User: How can a nanobody grip a helical surface that mixes greasy side chains with charged ones? My target is an EF-hand domain-containing protein from Bilateria.

Target: LLQASRPSSDQWKKSAAKIELNETQKQEIKEAFDLFDVDGSGTIDVKELKIAMRALGFEPKKEEIKKMIAETDKEGIGTISFEEFFAIMSVKMSEKDEKEEILKAFKLFDDDDTGSISLNNIKRVAKELGENLTDDELQEMLDEADHDGDGEINKEEFLKMMQKTTLY

Starting nanobody: QVQLVESGGGLVQAGGSLRLSCAASGSTELINSMGWYRQAPGKERELVAAISRSGRRTYYADSVKGRFTISRDNAKNTVYLQMNSLKPEDTAVYYCAADVALLFSEYWGQGTQVTVSS

Predicted starting complex, target first:
């Protein structure tokens, strides 16, 4: 009976995830691009990429900009089309939205506001969900996420864990 | 203490559309990803579509790409599956699923029947 209602855990691992932005985000990307496409050519200078991203509230590091330009301007033309800019910003906005939601979930575990998730935090959440997990099973879950071995899960470890275990 | 209730299934002619809904209740703030699975008679349950906690990342099985759209409304704790251009091979019981990451807990609804007649 329980076996019939529970599919394999592997069905959450997929590499083909799509990015879905809302219409407001799409319009914001368009408006930011248009600020720098002053001649209406449908392209902007690659040196404008960092400033255009700042208009959308991002502060890319030097290495990130270099990588983005290398991936989008492979022939060295020196321009970025709207389609290319939209692709870059879609990834960035999706990452921001996911991080914000993951950090909300972190706070639900870290209800004593210590800045990390302890065994007691996990035990409380397991009880709230009605899970019949032993202390040893809970410790194994903690140990899997605790890569620096300090006995608790910090925000960075939690963020990584949430990304690895979701379908996206 | 997470409950999922599907609705919106039924009988439809090939080429038609249906919209499935899955309402979550209980400890809904702990839900991470949500998705839809289906199981046809004599076949294994398969993942149809899934959506991330933020709604920004989605997955679709190849057999439904371009025809089905998953979405979620976190204010209503509800996930939707818009199914267009339905085919007889889409006939199955459709199950809503949700997980709580870190604990690796998965929660399932009871299913809703979708039947597509030729």
């Amino acid at each position: 009976l329980l076996q019939a209602s529970r599919p394999s855990s592997d069905q959450w691992k997929k590499s083909a995830a799509k990015i879905e932005l809302n219409e407001t985000q799409k319009q914001e990307i368009k408006e930011a691009f248009d600020l720098f496409d002053v001649d209406g050519s449908g392209t902007i200078d690659v040196k404008e990429l960092k400033i255009a991203m700042r208009a959308l509230g991002f502060e890319p590091k030097k290495e990130e900009i270099k990588k983005m330009i290398a991936e989008t301007d492979k022939e060295g033309i020196g321009t970025i089309s709207f389609e290319e800019f939209f692709a870059i910003m879609s990834v960035k906005m999706s990452e921001k939205d996911e991080k914000e939601e993951i950090l909300k979930a972190f706070k639900l575990f870290d209800d004593d506001d210590t800045g990390s998730i302890s065994l007691n935090n996990i035990k409380r959440v397991a009880k709230e969900l009605g899970e019949n997990l032993t202390d040893d099973e809970l410790q194994e879950m903690l140990d899997e996420a605790d890569h620096d071995g300090d006995g608790e899960i910090n925000k960075e470890e939690f963020l990584k864990m949430m990304q690895k275990t979701t379908l996206y | 203490q997470v409950q999922l209730v599907e609705s919106g299934g039924g009988l439809v002619q090939a080429g038609g559309s249906l919209r499935l809904s899955c309402a979550a209740s209980g400890s809904t703030e702990l839900i991470n990803s949500m998705g839809w699975y289906r199981q046809a008679p004599g076949k294994e349950r398969e993942l149809v579509a899934a959506i991330s906690r933020s709604g920004r990342r989605t997955y679709y099985a190849d057999s439904v790409k371009g025809r089905f759209t998953i979405s979620r409304d976190n204010a209503k704790n509800t996930v939707y599956l818009q199914m267009n251009s339905l085919k007889p091979e889409d006939t199955a019981v459709y199950y809503c699923a949700a997980d709580v990451a870190l604990l690796f807990s998965e929660y399932w609804g009871q299913g809703t029947q979708v039947t597509v007649s030729s």

Advisor: It must balance burying nonpolar surface against stripping water from charges. All structures and binding effects here are computed and would need confirming by experiment. Numbering is sequential along each chain. Mutations are the binder's, and the residues they contact are the target's.

User: Take S27D/S52G/L102K. S27 grazes E128 and L129, S52 hydrogen-bonds to E98, and L102 sits among F109, I122, I153, F158 and M161.

Advisor: The predicted effect is strongly negative, and no reliable binding mode emerges. Burying lysine's charge in a hydrophobic pocket is the likeliest cause, though it isn't isolated.

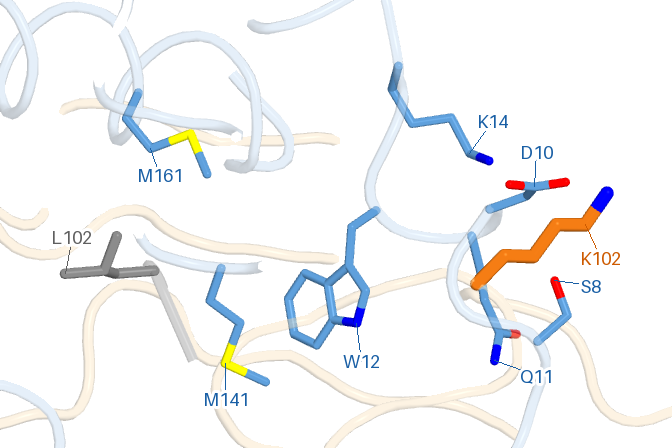
L102K overlaid on the earlier pose (old side chain gray, new orange), with target W12, M141 and M161 in blue. Each close-up shows one of several predicted models, with close polar atoms joined by dashes; the discussion ignores those that don't recur across predictions.

User: And S33M/S54K/S105Y? S33 brushes L167 and Y168, S54 contacts D97, E98 and E101, and S105 hydrogen-bonds to E131.

Advisor: The predicted effect is neutral, so the parent sequence stays. M33 meets Y168, and Y105 covers E131, L133 and M141, but the binder shifts and loses contacts with L108 and M162, perhaps cancelling any gain.

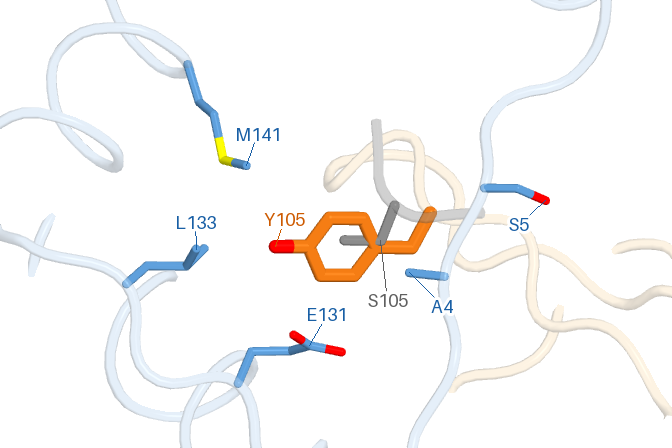
S105Y with target E131, L133 and M141.

User: What about E29R/L30Y/S33N? E29 touches L108, L30 lies against L108, V125 and L129, and S33 skims L167.

Advisor: The predicted effect is positive, and this becomes the parent sequence. In a shifted pose, R29 forms a salt bridge with E128, despite nearby R124. Y30 keeps leucine's contacts and hydrogen-bonds to R124 and E128, while N33 bonds to L167's backbone. Any of these polar links could contribute.

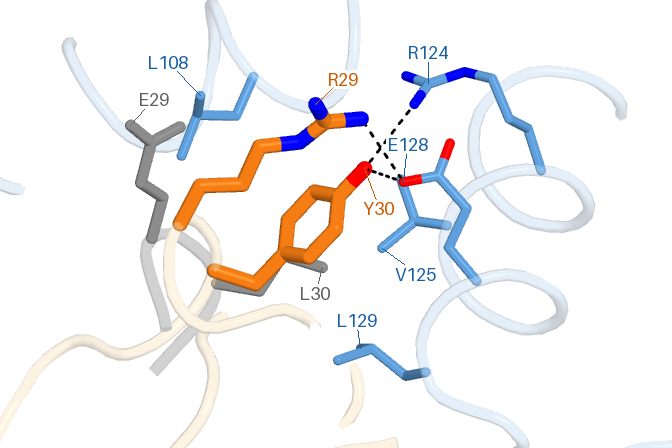
L30Y and E29R with target L108, R124 and E128.

User: S54R? S54 now hydrogen-bonds to D97 and E101.

Advisor: Its predicted effect is negative. Arginine makes salt bridges with E100 and E101, but these may not repay the loss of serine's compact hydrogen bonds.

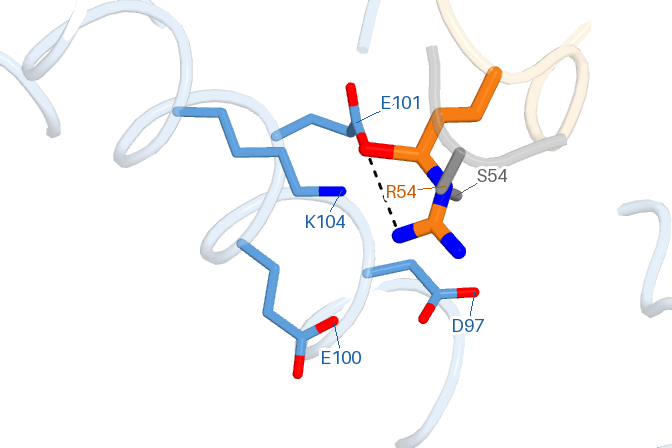
S54R with target D97, E100 and E101.

User: E106R? E106 touches S9 and W12, and its backbone bonds to R6.

Advisor: The prediction is essentially unchanged. R106 bonds backbone to backbone with S5, apparently swapping one peripheral contact for another. The mutation isn't kept.

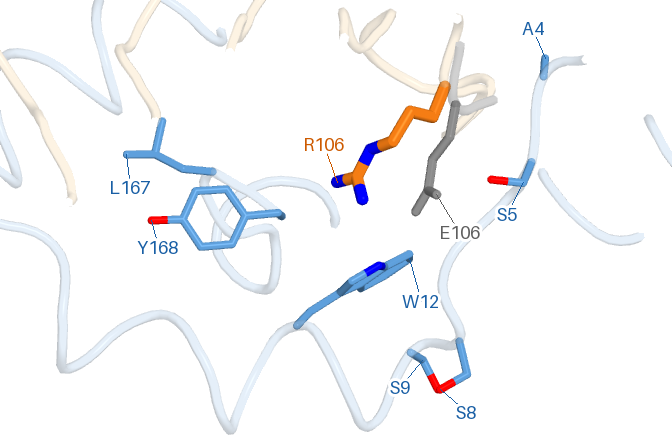
E106R with target S5, S9 and W12.

User: Consider Y30D/R56K/S105N. Y30 spans L108, R124, V125, E128 and L129, R56 pairs with D97 and E100, and S105 bonds to E131.

Advisor: This mutant has a large negative predicted effect and cannot be placed reliably. Replacing the ring with a carboxylate near target E128 is one plausible cause.

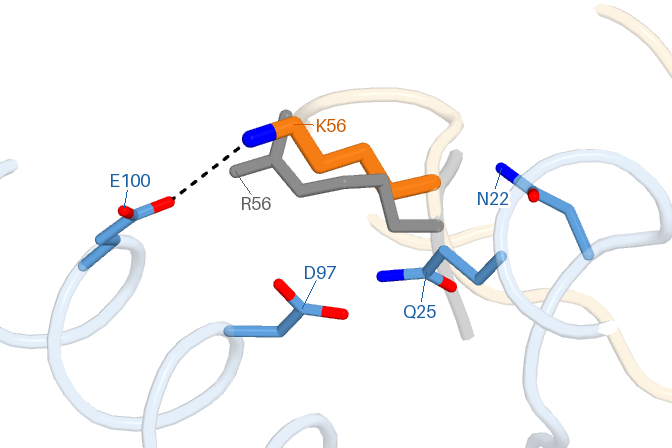
R56K with target Q25, D97 and E100.

User: N33D/T58P? N33 bonds to L167's backbone, and T58's backbone to E20's.

Advisor: Here the predicted effect is negative. D33 keeps its bond, but P58 only grazes E20, possibly because proline has no amide hydrogen to donate.

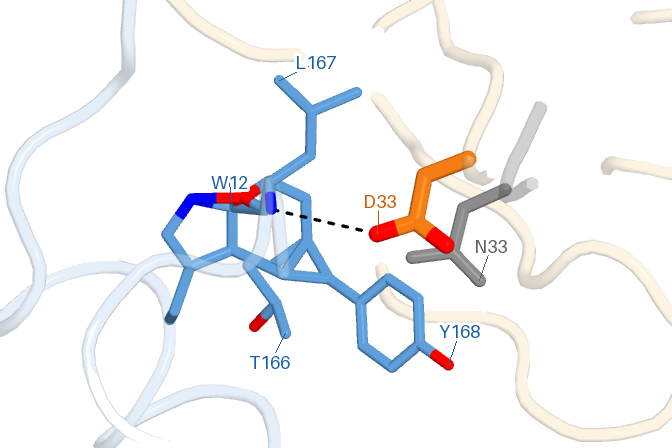
N33D with target L167 and Y168.

User: R53S? R53 hardly reaches E101 and L108.

Advisor: The predicted effect is positive, so R53S joins the parent sequence. Serine only brushes E101, while binder T58 gains a bond to E20's backbone and other bonds disappear. Shedding a bulky, underused side chain may let the loop settle.

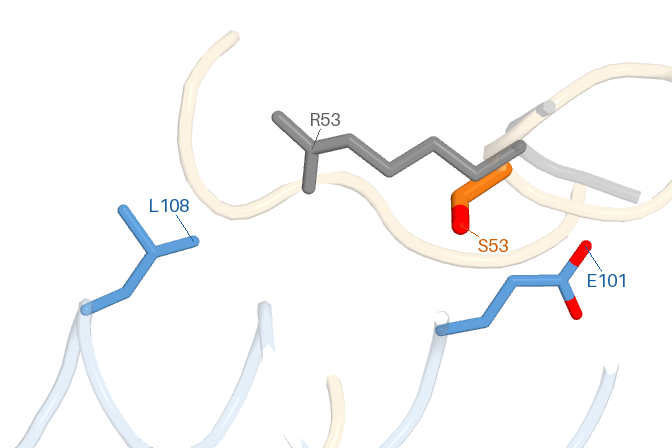
R53S with target E101 and L108.

User: How about N33S/A101S/L102V? N33 now grazes L167, A101 touches M162, and L102 contacts F109, I117, I122, M141, F158 and M161.

Advisor: The prediction is negative. Both serines make scant contact, and V102 reaches only F109, F158 and M162, suggesting that valine underfills the pocket.

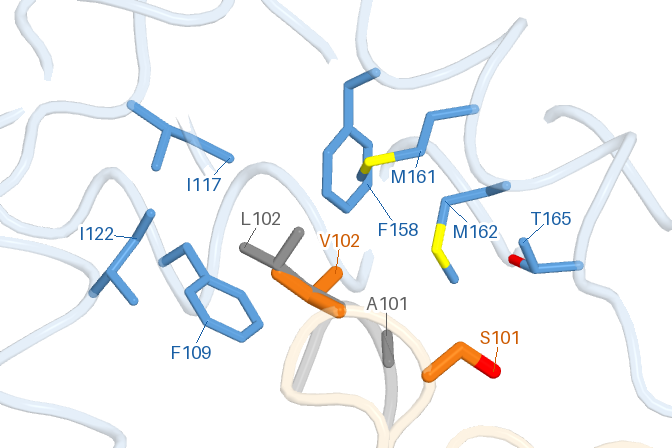
L102V and A101S with target F109, F158 and M162.

User: S54K/Y59L/S105G? S54 bonds to E101, Y59 rests on S15 and K18, and S105 bonds to E131.

Advisor: With a neutral predicted effect, the parent sequence stands. K54 and G105 lose those bonds, but the pose shifts, L59 adds W12, and binder S53 bonds to E101, perhaps compensating.

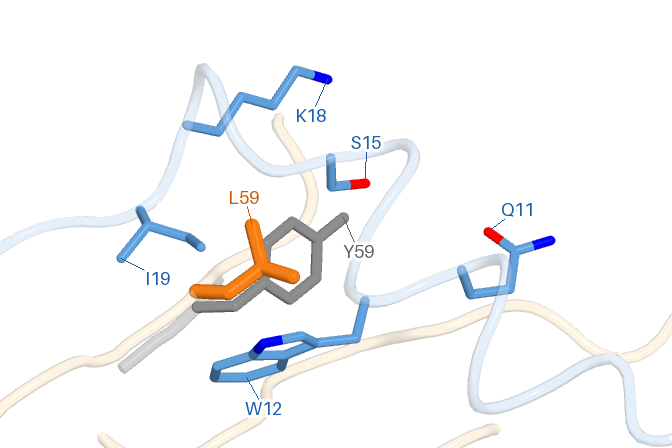
Y59L with target W12, S15 and K18.

User: Y30L/S53R/S105L? Y30 bonds to R124 and E128, S53 skims E101, and S105 bonds to E131.

Advisor: The predicted effect is sharply negative. L30 retains nonpolar contacts and L105 touches E131, but neither side chain can hydrogen-bond, and R53 remains loosely engaged. Undoing two retained mutations probably contributes.

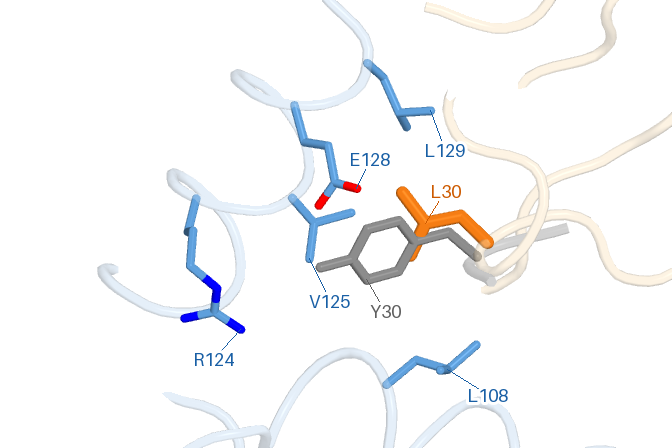
Y30L with target R124, V125 and E128.

User: I51Y/E106Y? I51 has no stable contact, and E106 now brushes Q3, S5 and R6.

Advisor: This pair has a negative predicted effect. Y106 meets W12, Y51 finds no partner, and binder F104 leaves T165. The contacts offer no clear explanation.

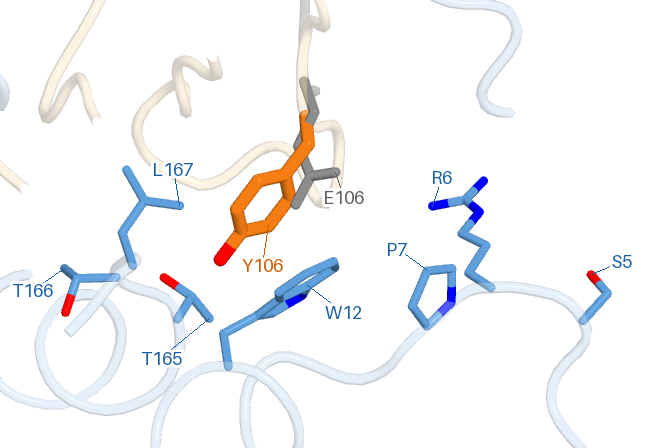
E106Y with target R6, W12 and T165.

User: Y30E/L103I? Y30 covers the patch around V125 and E128, while L103 contacts F109, A126 and M141.

Advisor: The prediction is strongly negative. E30 keeps L129 but sits near E128, and I103 touches F109 and L133. Charge repulsion and lost packing are both plausible causes.

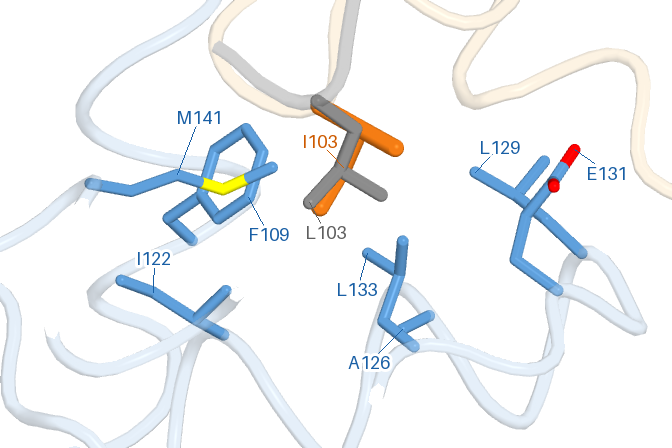
L103I with target F109, A126, L133 and M141.

User: Y59H/V100I? Y59 lies against S15 and K18, and V100 against L129.

Advisor: The predicted effect is positive, and both enter the parent sequence. H59 has no lasting contact, I100 still meets L129, and binder L102 gains I153. Isoleucine may seat the loop better, but neither mutation is isolated.

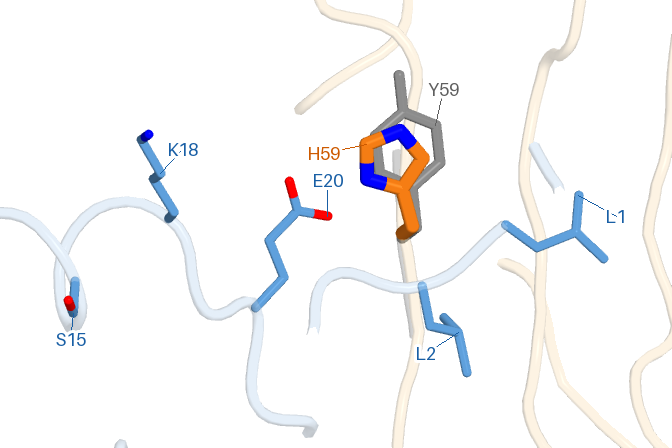
Y59H with target S15, K18 and E20.

User: Y30D/I100Y/F104S? Y30 bonds to R124 and E128, I100 touches L129, and F104 covers M162 and T165.

Advisor: A large negative effect is predicted. D30 faces E128's like charge, Y100 keeps L129, and S104 merely grazes K13. Repulsion and the loss of two packed rings probably contribute.

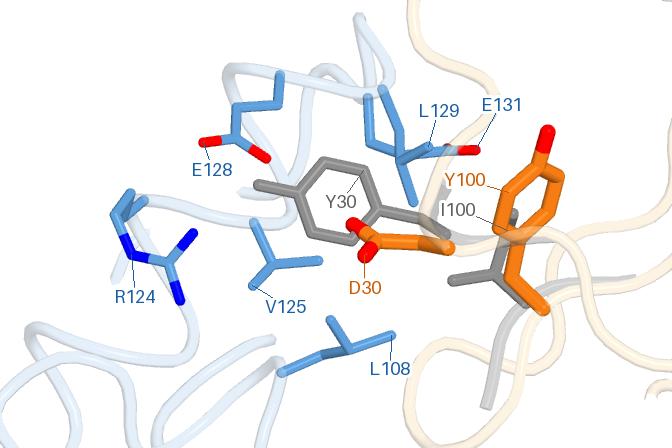
Y30D and I100Y with target R124, E128 and L129.

User: Y30I/Y107F? Y30 bonds to R124 and E128, and Y107 to E131.

Advisor: The predicted effect is strongly negative. Both replacements rest only on L129, and those hydrogen bonds vanish, suggesting that one or both tyrosines supply more than nonpolar bulk.

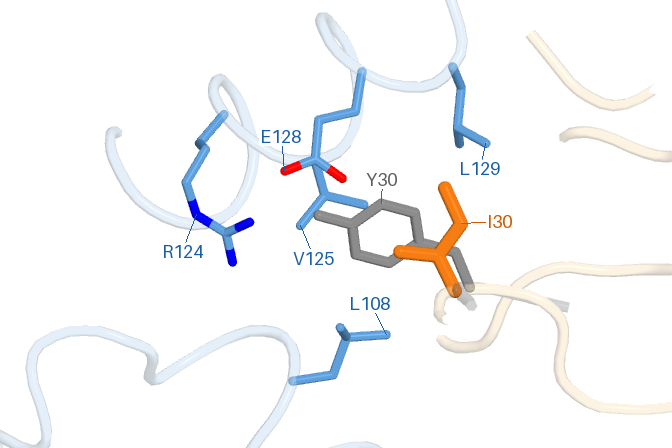
Y30I with target R124, E128 and L129.

User: S27N/Y30W/I100A? S27 bonds to E128's backbone, Y30 to R124 and E128, and I100 touches L129.

Advisor: The prediction comes out negative. W30 keeps the packing and the E128 bond and adds F109, but loses R124. N27 and A100 make only glancing contact, so the cost may be shared.

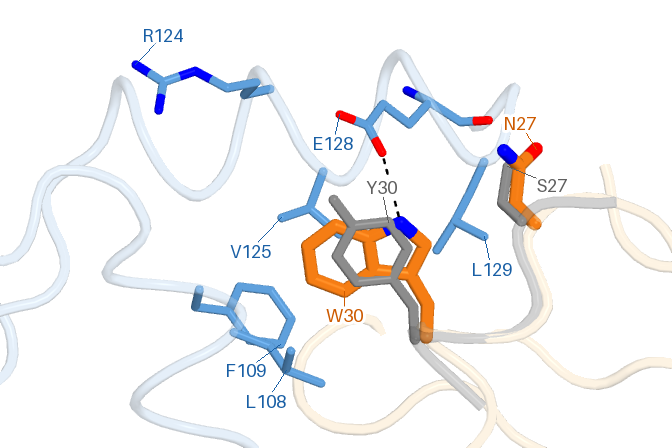
Y30W and S27N with target F109, R124 and E128.

User: T58Y/D99E/Y107D? T58 bonds to E20's backbone, D99 has no regular partner, and Y107 bonds to E131.

Advisor: This mutant's predicted effect is strongly negative. Y58 bonds to L21's backbone and E99 meets W12, but D107 loses E131, and binder L102 loses I117 and I122. Peripheral gains seemingly cannot offset these losses.

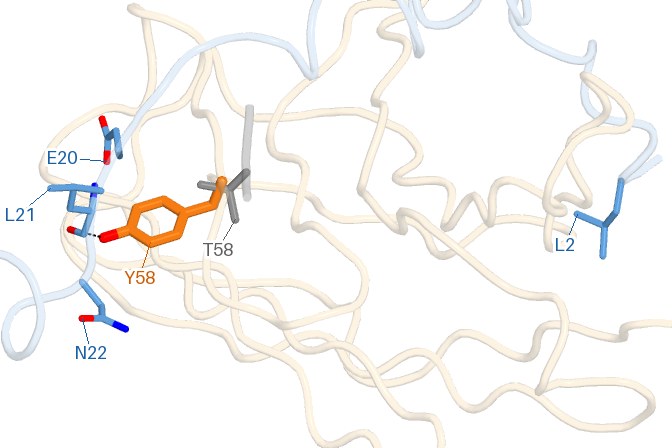
T58Y with target E20, L21 and N22.

User: Which design comes out best?

Advisor: The one carrying E29R/L30Y/S33N/R53S/Y59H/V100I, which is predicted to be far better than the start and has a confidently modelled interface.

Its sequence: QVQLVESGGGLVQAGGSLRLSCAASGSTRYINNMGWYRQAPGKERELVAAISSSGRRTHYADSVKGRFTISRDNAKNTVYLQMNSLKPEDTAVYYCAADIALLFSEYWGQGTQVTVSS

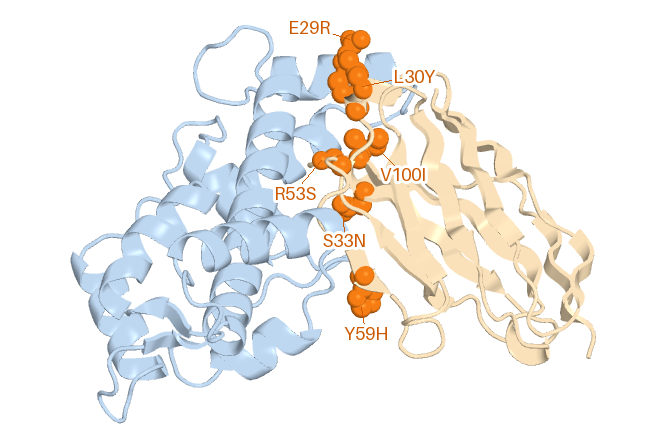
The final complex, with the target pale blue, the binder pale orange and side chains that differ from the start as orange spheres.

User: So what does this target want?

Advisor: The predictions favor a hydrophobic CDR3 with polar contacts around it. Binder L102 fills the pocket around target F109, I122 and F158, supported by nonpolar I100, L103 and F104. At binder position 30 they favor tyrosine, which both packs and hydrogen-bonds. Around these, binder R29 pairs with target E128, binder Y107 bonds to target E131, and serines at binder positions 53 and 54 suit the acidic patch at target E101.

They disfavor arginine at 53 or 54, despite the complementary charge. They also argue against acidic or aliphatic residues at 30, a charged or shorter residue at 102, and losing tyrosine at 107, although those lessons come from combined mutations.